Designing a minibinder against Immunity protein 50

The target was Immunity protein 50 from Paenibacillus, or possibly one domain of it. Its binding site combined an exposed strand edge with neighbouring loops rich in glycine and hydrophobic residues. The structures and outcomes described here all came from computer predictions assessed at the interface, and none was measured.

Target sequence: MNFIRNFQLISEKISTPIREIDFKFVSSIRYYIDYNKHYDEVSFLEVGYVLEPALEKQRYQVLLGFSEVTLLNLSGFGGSFNQLVGFKINDMKDRNWEANQRYHVHDYENDVMSFYCKTIEVLSIKTIS

Starting binder, 63 residues: GEASFFEDEDGSVRAYRRPRDKDGSNGPLYSFELDLTRANPISQEDFQRIFSQFQELVRSSSS

In the starting model, the binder's third strand and the loop after it paired with the target through backbone hydrogen bonds: binder L29 and Y30 to target I33, F32 to Y31, L34 to I29, and L36 to S27. The binder's helix lay over the target loop spanning L72 to G79 and reached back to target Y31 and I33. Each variant was made from the baseline, meaning the best design up to that point, and compared with it.

The first variant was E33W+F47V. Binder E33, on the pairing strand, had formed a salt bridge with target R30, and F47, in the helix, had packed against target L74 and F77. Predicted binding was about the same, and the baseline stayed. W33 rested against R30 without the charge pairing, while V47 only grazed target F77 and G78. Tryptophan can stack on arginine, which may have offset some of the losses.

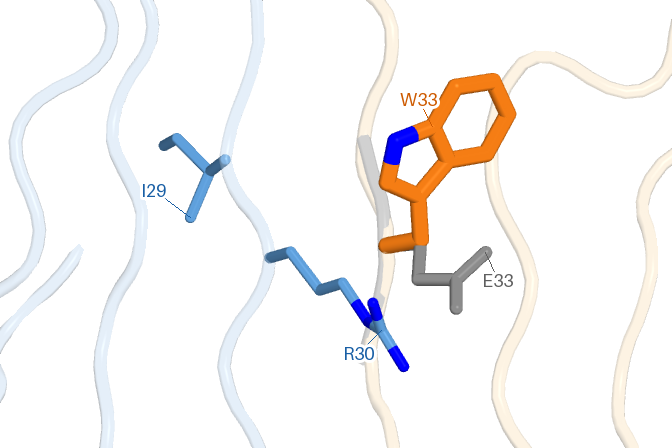
E33W beside target I29 and R30, with the old side chain in gray, the new one in orange and target residues in blue. Throughout, dashed lines are the polar contacts of just the one model drawn; the discussion ignores those that don't recur across predictions.

Y30H altered a binder strand residue that packed on target I33 and hydrogen-bonded to its backbone. The replacement was predicted to diminish binding and was dropped. Histidine kept both contacts, but binder F54 lost its packing on I33. The larger tyrosine ring may have helped hold the helix against this end of the site.

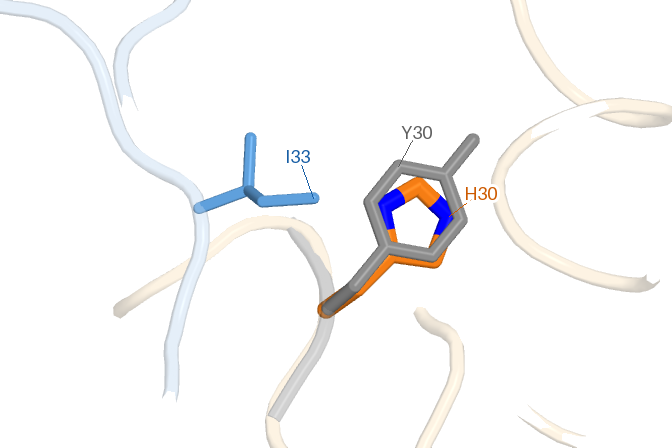
Y30H next to target I33.

F47W enlarged the helix side chain lying on target L74 and F77. It was expected neither to help nor to hurt, so phenylalanine remained. Tryptophan covered the same two residues, but binder P41 and I42 lost hold of target G79, and L36 of target V26. The patch seemed to accept a bigger ring at some cost to the adjoining binder loop.

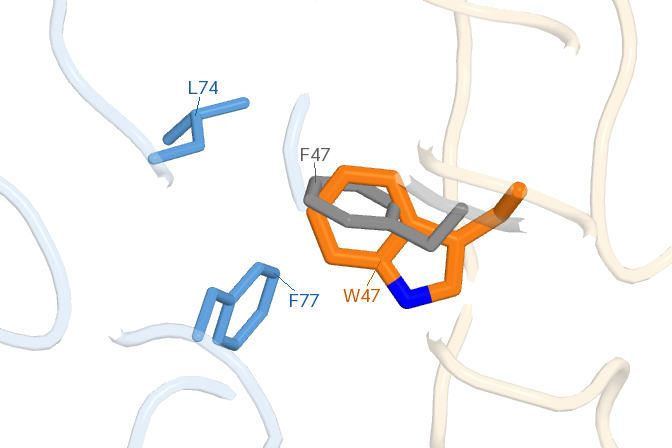
F47W with target L74 and F77.

V58P fell late in the binder's helix, where valine had packed on target I33. The prediction was that it would hurt binding, and it was not kept. Proline made no steady target contact, and binder R59 moved onto I33 instead. Lacking a backbone NH, proline probably distorted this turn of the helix.

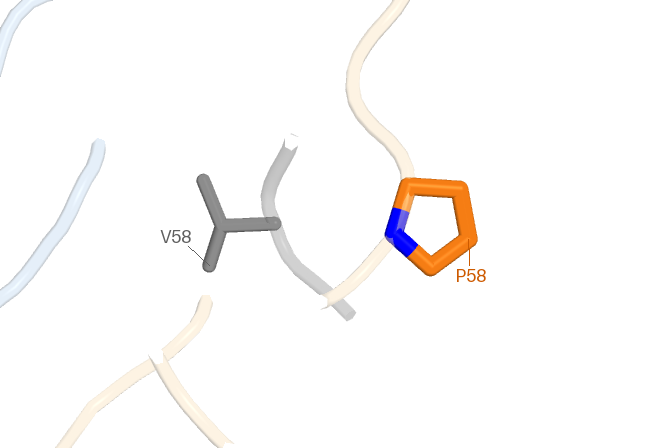
V58P, with the old binder laid onto the new pose and no target residue near enough to draw.

G24D+Y30R combined a binder loop position that had no steady target contact with the strand tyrosine on target I33. Modelled binding diminished, leaving the baseline in place. D24 stayed clear of the target, while R30 in the binder kept the I33 contacts and added a salt bridge to target E41. Binder F54 again came off I33, as it had with histidine, although the effects of the two replacements could not be separated.

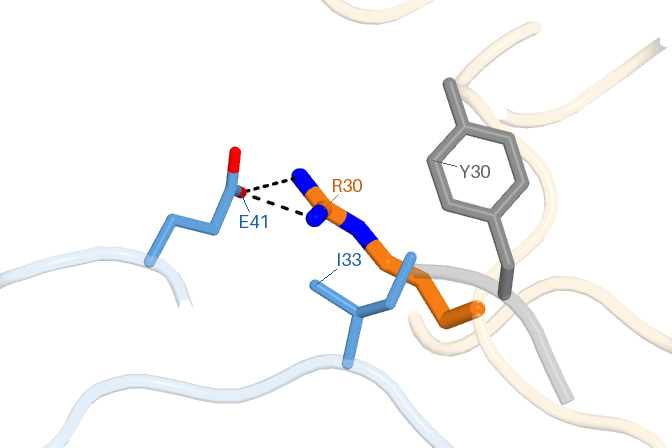
Y30R with target I33 and E41.

Q44R sat near the start of the binder's helix, where glutamine had packed along target G76, F77 and G78 and hydrogen-bonded to the G76 backbone. It was predicted to boost binding and became the baseline. Arginine preserved those contacts and added hydrogen bonds to the backbones of target G78 and F81. Glycine-rich loops leave their carbonyls accessible, which likely suited a long side chain with several donors. Elsewhere, binder R18 gained a hydrogen bond to the target I33 backbone, while L29 lost its own and P28 left target Y32 and D34.

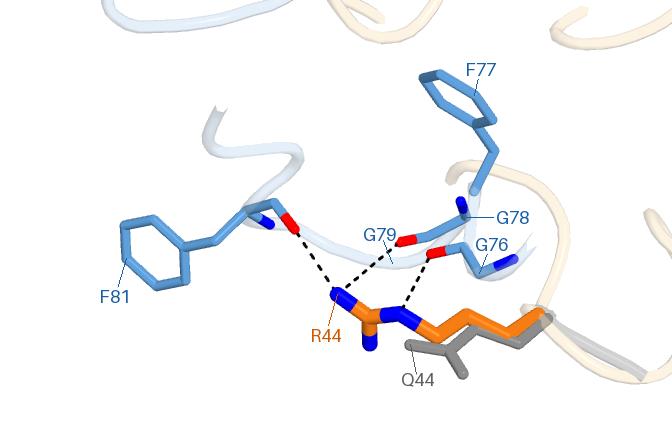
Q44R with the target loop residues G76, F77, G78, G79 and F81.

Y30H was then tried on the Q44R baseline, in which the tyrosine's only steady target contact was its backbone bond to I33. Here it was expected to hurt binding badly and was rejected. That bond survived, but binder R18 lost both its hydrogen bond to I33 and a salt bridge with target D34. Binder P28 and L29 regained some contacts, suggesting that the side chain at position 30 influenced how its neighbours sat.

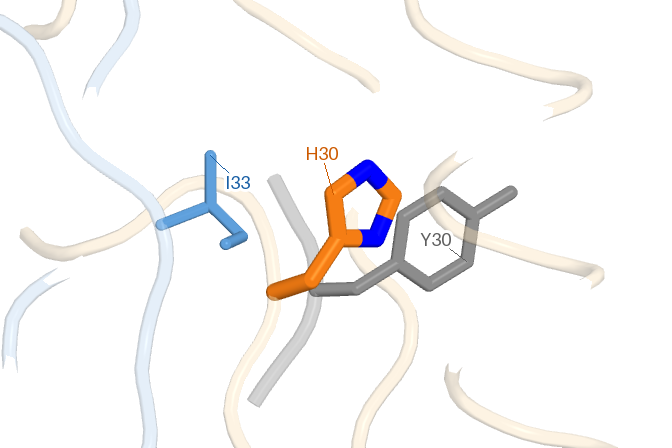
Y30H beside target I33.

P41Q changed the binder loop between strand and helix, where proline had packed on target G79. Binding was predicted to diminish, so proline stayed. Glutamine only brushed target G79 and S80, and the distant binder R18 and R20 lost polar contacts with target I33, D34 and Y35. The rigid proline ring may have held the loop in a shape that seated the whole binder.

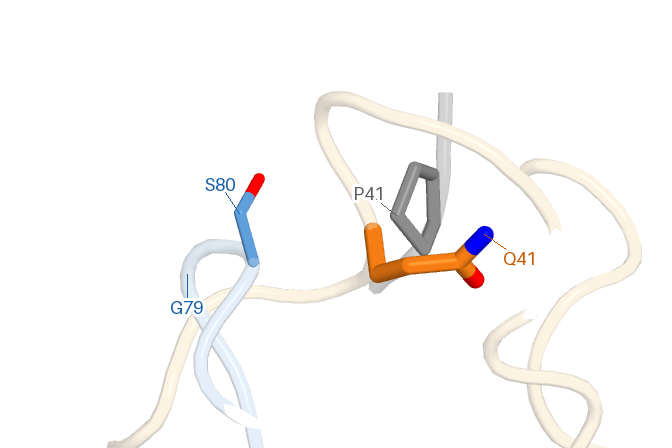
P41Q near target G79 and S80.

D23R+F51W paired a binder loop residue that lacked steady target contact with a helix phenylalanine lying on target L72 and L74. The pair left predicted binding essentially unchanged and was not adopted. R23 found no partner, whereas W51 kept both leucines and also reached target Y31. Binder R18 and R20 meanwhile lost contacts with target I33, D34 and Y35, which may have cancelled the benefit of wider packing.

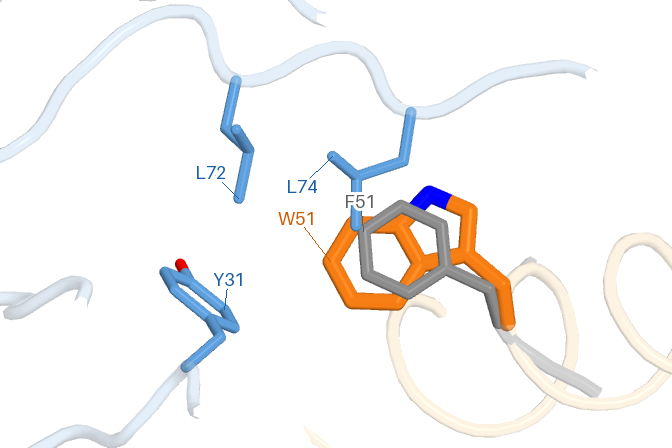
F51W with target Y31, L72 and L74.

Y30Q put a flexible polar side chain on the binder residue whose backbone bonded to target I33. It was predicted to diminish binding sharply and was discarded. The complex could not be modelled with confidence, so no new contacts could be read. A supporting role for the tyrosine within the binder would fit this result and the earlier ones.

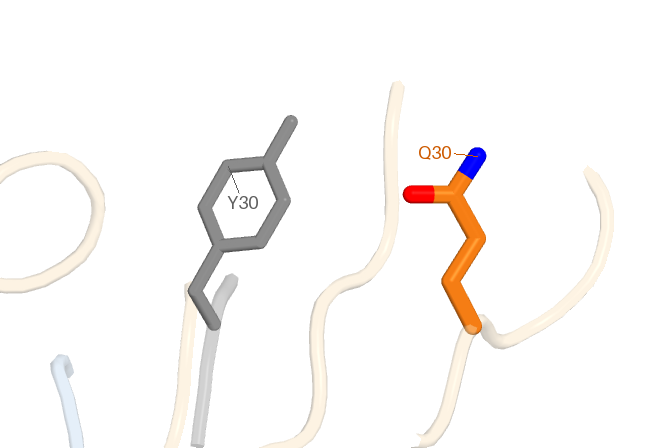
Y30Q, with the variant laid onto the earlier design's pose and no target residue close enough to draw.

F32R replaced another binder strand residue, one that had bonded to target Y31 through its backbone. The expected harm to binding was large, and phenylalanine was retained. Again no reliable pose emerged. By the alternation of side chains along a strand, F32 should have shared a face with binder Y30 and L34, so arginine may have put a charge into a hydrophobic core.

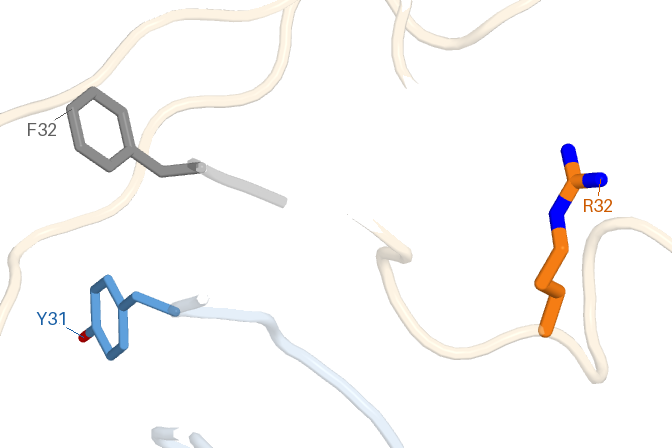
F32R and target Y31, with the variant laid onto the earlier design's pose.

L36T+F47L altered two binder residues that both touched target F77. L36 had also packed on target V26, S27 and N82 and bonded to the S27 backbone, while F47 had also covered target L74. Together they were predicted to hurt binding severely and were set aside. The binder's placement became uncertain. Trimming two side chains around F77 plausibly undermined that cluster, though neither could be blamed individually.

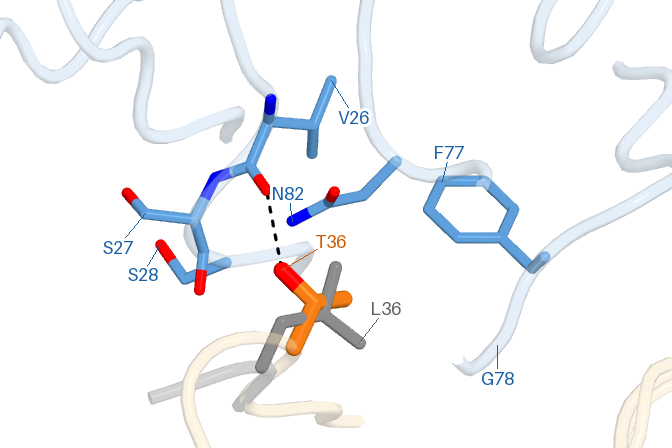
L36T among target V26, S27, S28, F77, G78 and N82.

R20V+L36N changed the same leucine along with a binder loop arginine that had hydrogen-bonded to target Y35 and formed a salt bridge with target E41. This variant was expected to hurt binding and went no further. V20 made no steady contact, and N36 held on to target S27 but lost V26, F77 and N82. Either the missing charge pair or the missing hydrophobic cover could have been responsible.

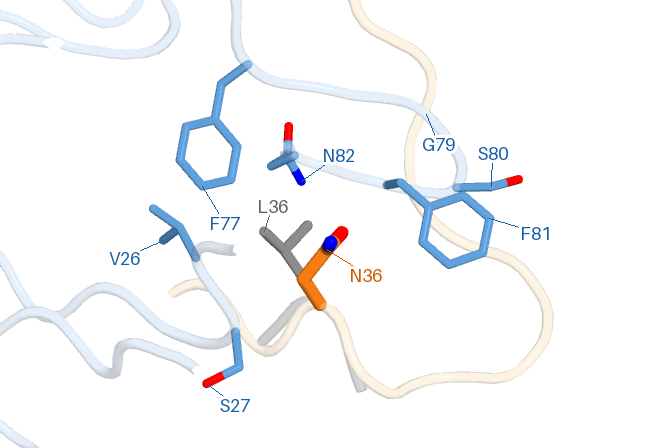
L36N with nearby target residues, including V26, S27, F77 and N82.

P28Y lay at the start of the binder's pairing strand, where proline no longer had steady contact with the target. Predicted binding got a boost, and Q44R+P28Y became the baseline. The tyrosine made no steady target contact either. Binder L29 gained packing on target E41 and Q48 a bond to the target G76 backbone, while R18 and R20 each lost a hydrogen bond. These shifts did not clearly explain the result, but tyrosine generally suits a strand better than proline does.

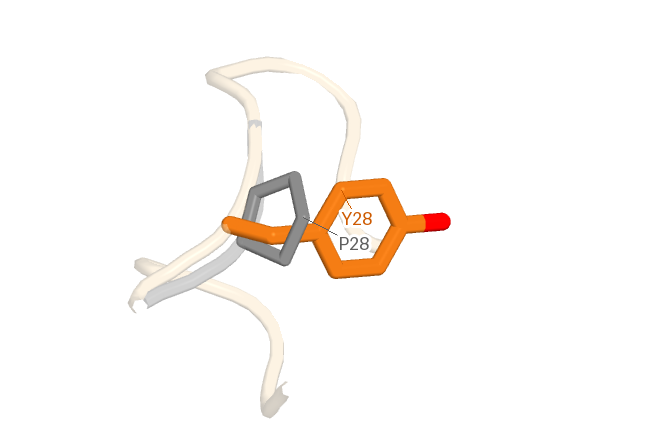
P28Y, with no target residue close enough to draw.

Y30H+P41Q brought together two earlier replacements, at the binder's backbone link to target I33 and its packing on target G79. The combination was predicted to diminish binding greatly, and the baseline held. H30 kept the backbone bond, but Q41 had no steady target contact. Binder Y16 lost a hydrogen bond to target R30, binder R18 came close to that same positive charge, and L29 left target Y35 and E41. Both replacements had been unfavorable singly, so both may have contributed.

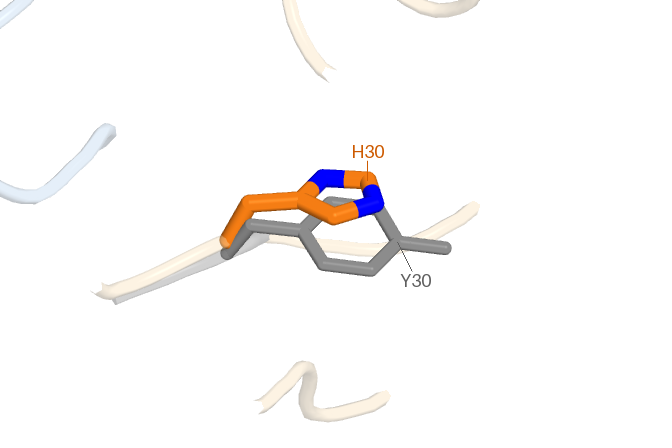
Y30H, with no target residue within drawing range.

L34M concerned the binder strand residue that bonded to the backbone of target I29 and packed between I29 and F77. Methionine was expected to hurt binding and was not carried forward. It made the same contacts, and only the bond from binder Q48 to target G76 disappeared. The contacts explained little, but branched leucine may have filled the space more snugly than flexible methionine.

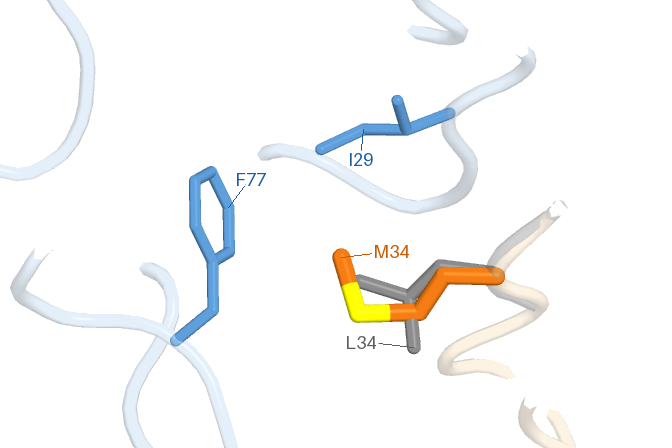
L34M with target I29 and F77.

Y30H was next made alone on the Q44R+P28Y baseline, where tyrosine still bonded to the backbone of target I33. A large drop in binding was predicted, and tyrosine stayed. The backbone bond persisted, yet binder Y16 again lost target R30, and L29 exchanged target Y35 and E41 for D34. Histidine thus appeared sufficient to cause these losses without P41Q.

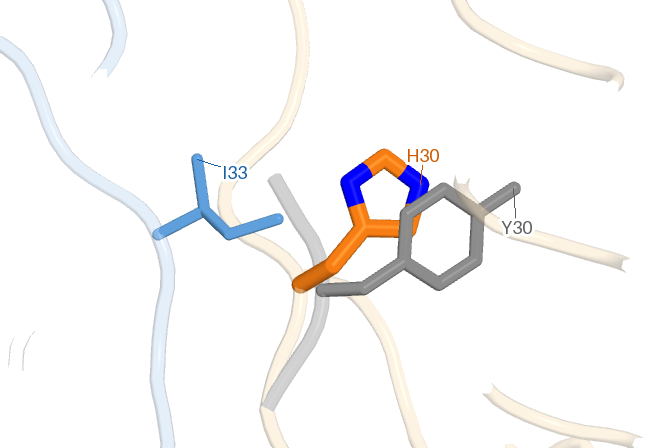
Y30H alongside target I33.

F47V, now by itself, shrank the binder helix residue on target L74 and F77. It was predicted to diminish binding and was left out. Valine still touched both, but binder Y16 lost target R30, L29 lost target I33, and the salt bridge to target D34 passed from binder R18 to R20. A smaller side chain may have let the binder shift. The earlier neutral result for valine had included E33W and a different baseline, so its cost seemed to depend on context.

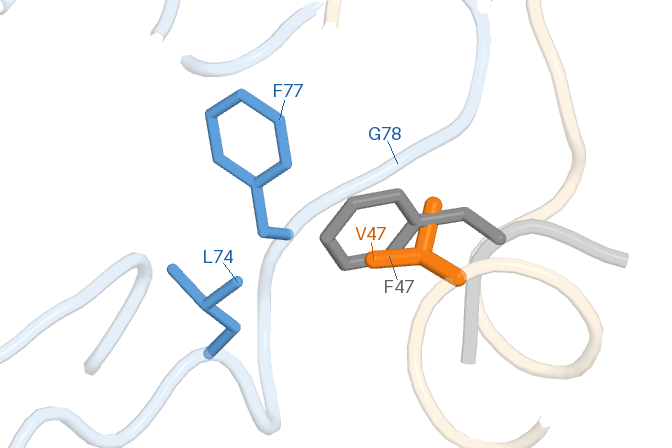
F47V with target L74, F77 and G78.

D23R+F51W was revisited on the Q44R+P28Y baseline, in which binder D23 still had no steady target contact and F51 lay on target L72 and L74. This time the pair was predicted to boost binding, and it was kept. W51 again extended to target Y31, and although R23 found no partner, neighbouring binder K22 now packed on target Y35 and Y39. Binder Q48 lost its bond to target G76, but the R18 salt bridge to target D34 survived. The wider ring and the new loop contacts could both have helped, and neither replacement was tested alone.

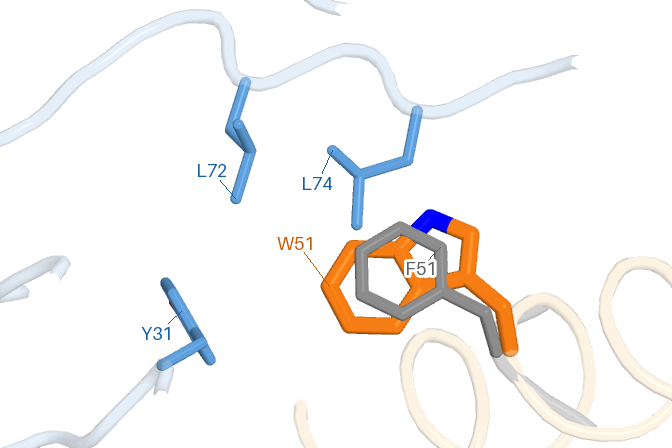
F51W against target Y31, L72 and L74.

The best design overall was D23R+P28Y+Q44R+F51W. It had a confidently modelled interface and was predicted to bind far better than the starting design.

Final sequence: GEASFFEDEDGSVRAYRRPRDKRGSNGYLYSFELDLTRANPISREDFQRIWSQFQELVRSSSS

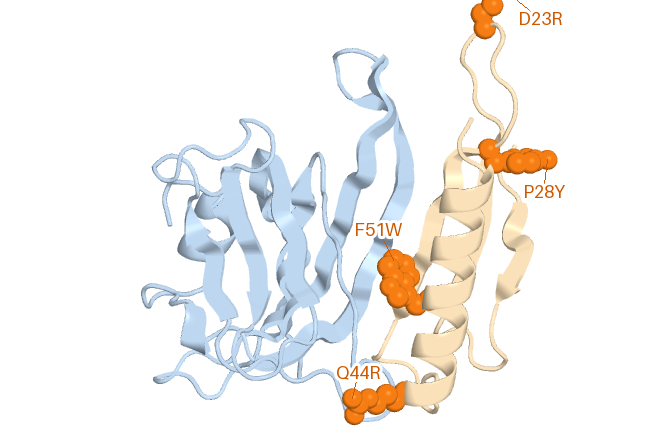
The whole final complex, with the target in pale blue, the binder in pale orange and the side chains that differ from the start as orange spheres.

For this target, the predictions favored a binder that paired its backbone at Y30, F32, L34 and L36 with target I33, Y31, I29 and S27, and covered the adjacent hydrophobic surface. That meant leucines at binder positions 34 and 36 around target F77, an aromatic ring at 47 over L74 and F77, another at 51 over L72 and L74, and valine at 58 on I33. Tryptophan at 51 also reached target Y31, but was favored only in company with D23R and P28Y. Proline at 41 and arginine at 44 suited the target's glycine-rich loop, though the arginine's hydrogen bonds did not persist in the final model. Binder R18, R20 and E33 complemented target D34, E41 and R30, with the E33 salt bridge appearing replaceable in one double variant.

The predictions also favored tyrosine at binder positions 28 and 30 and phenylalanine at 32, even with little direct side-chain contact to the target. They argued against histidine or glutamine at 30, arginine at 32, methionine at 34, glutamine at 41 and proline at 58, and, less firmly, against a small polar residue at 36 or a small side chain at 47.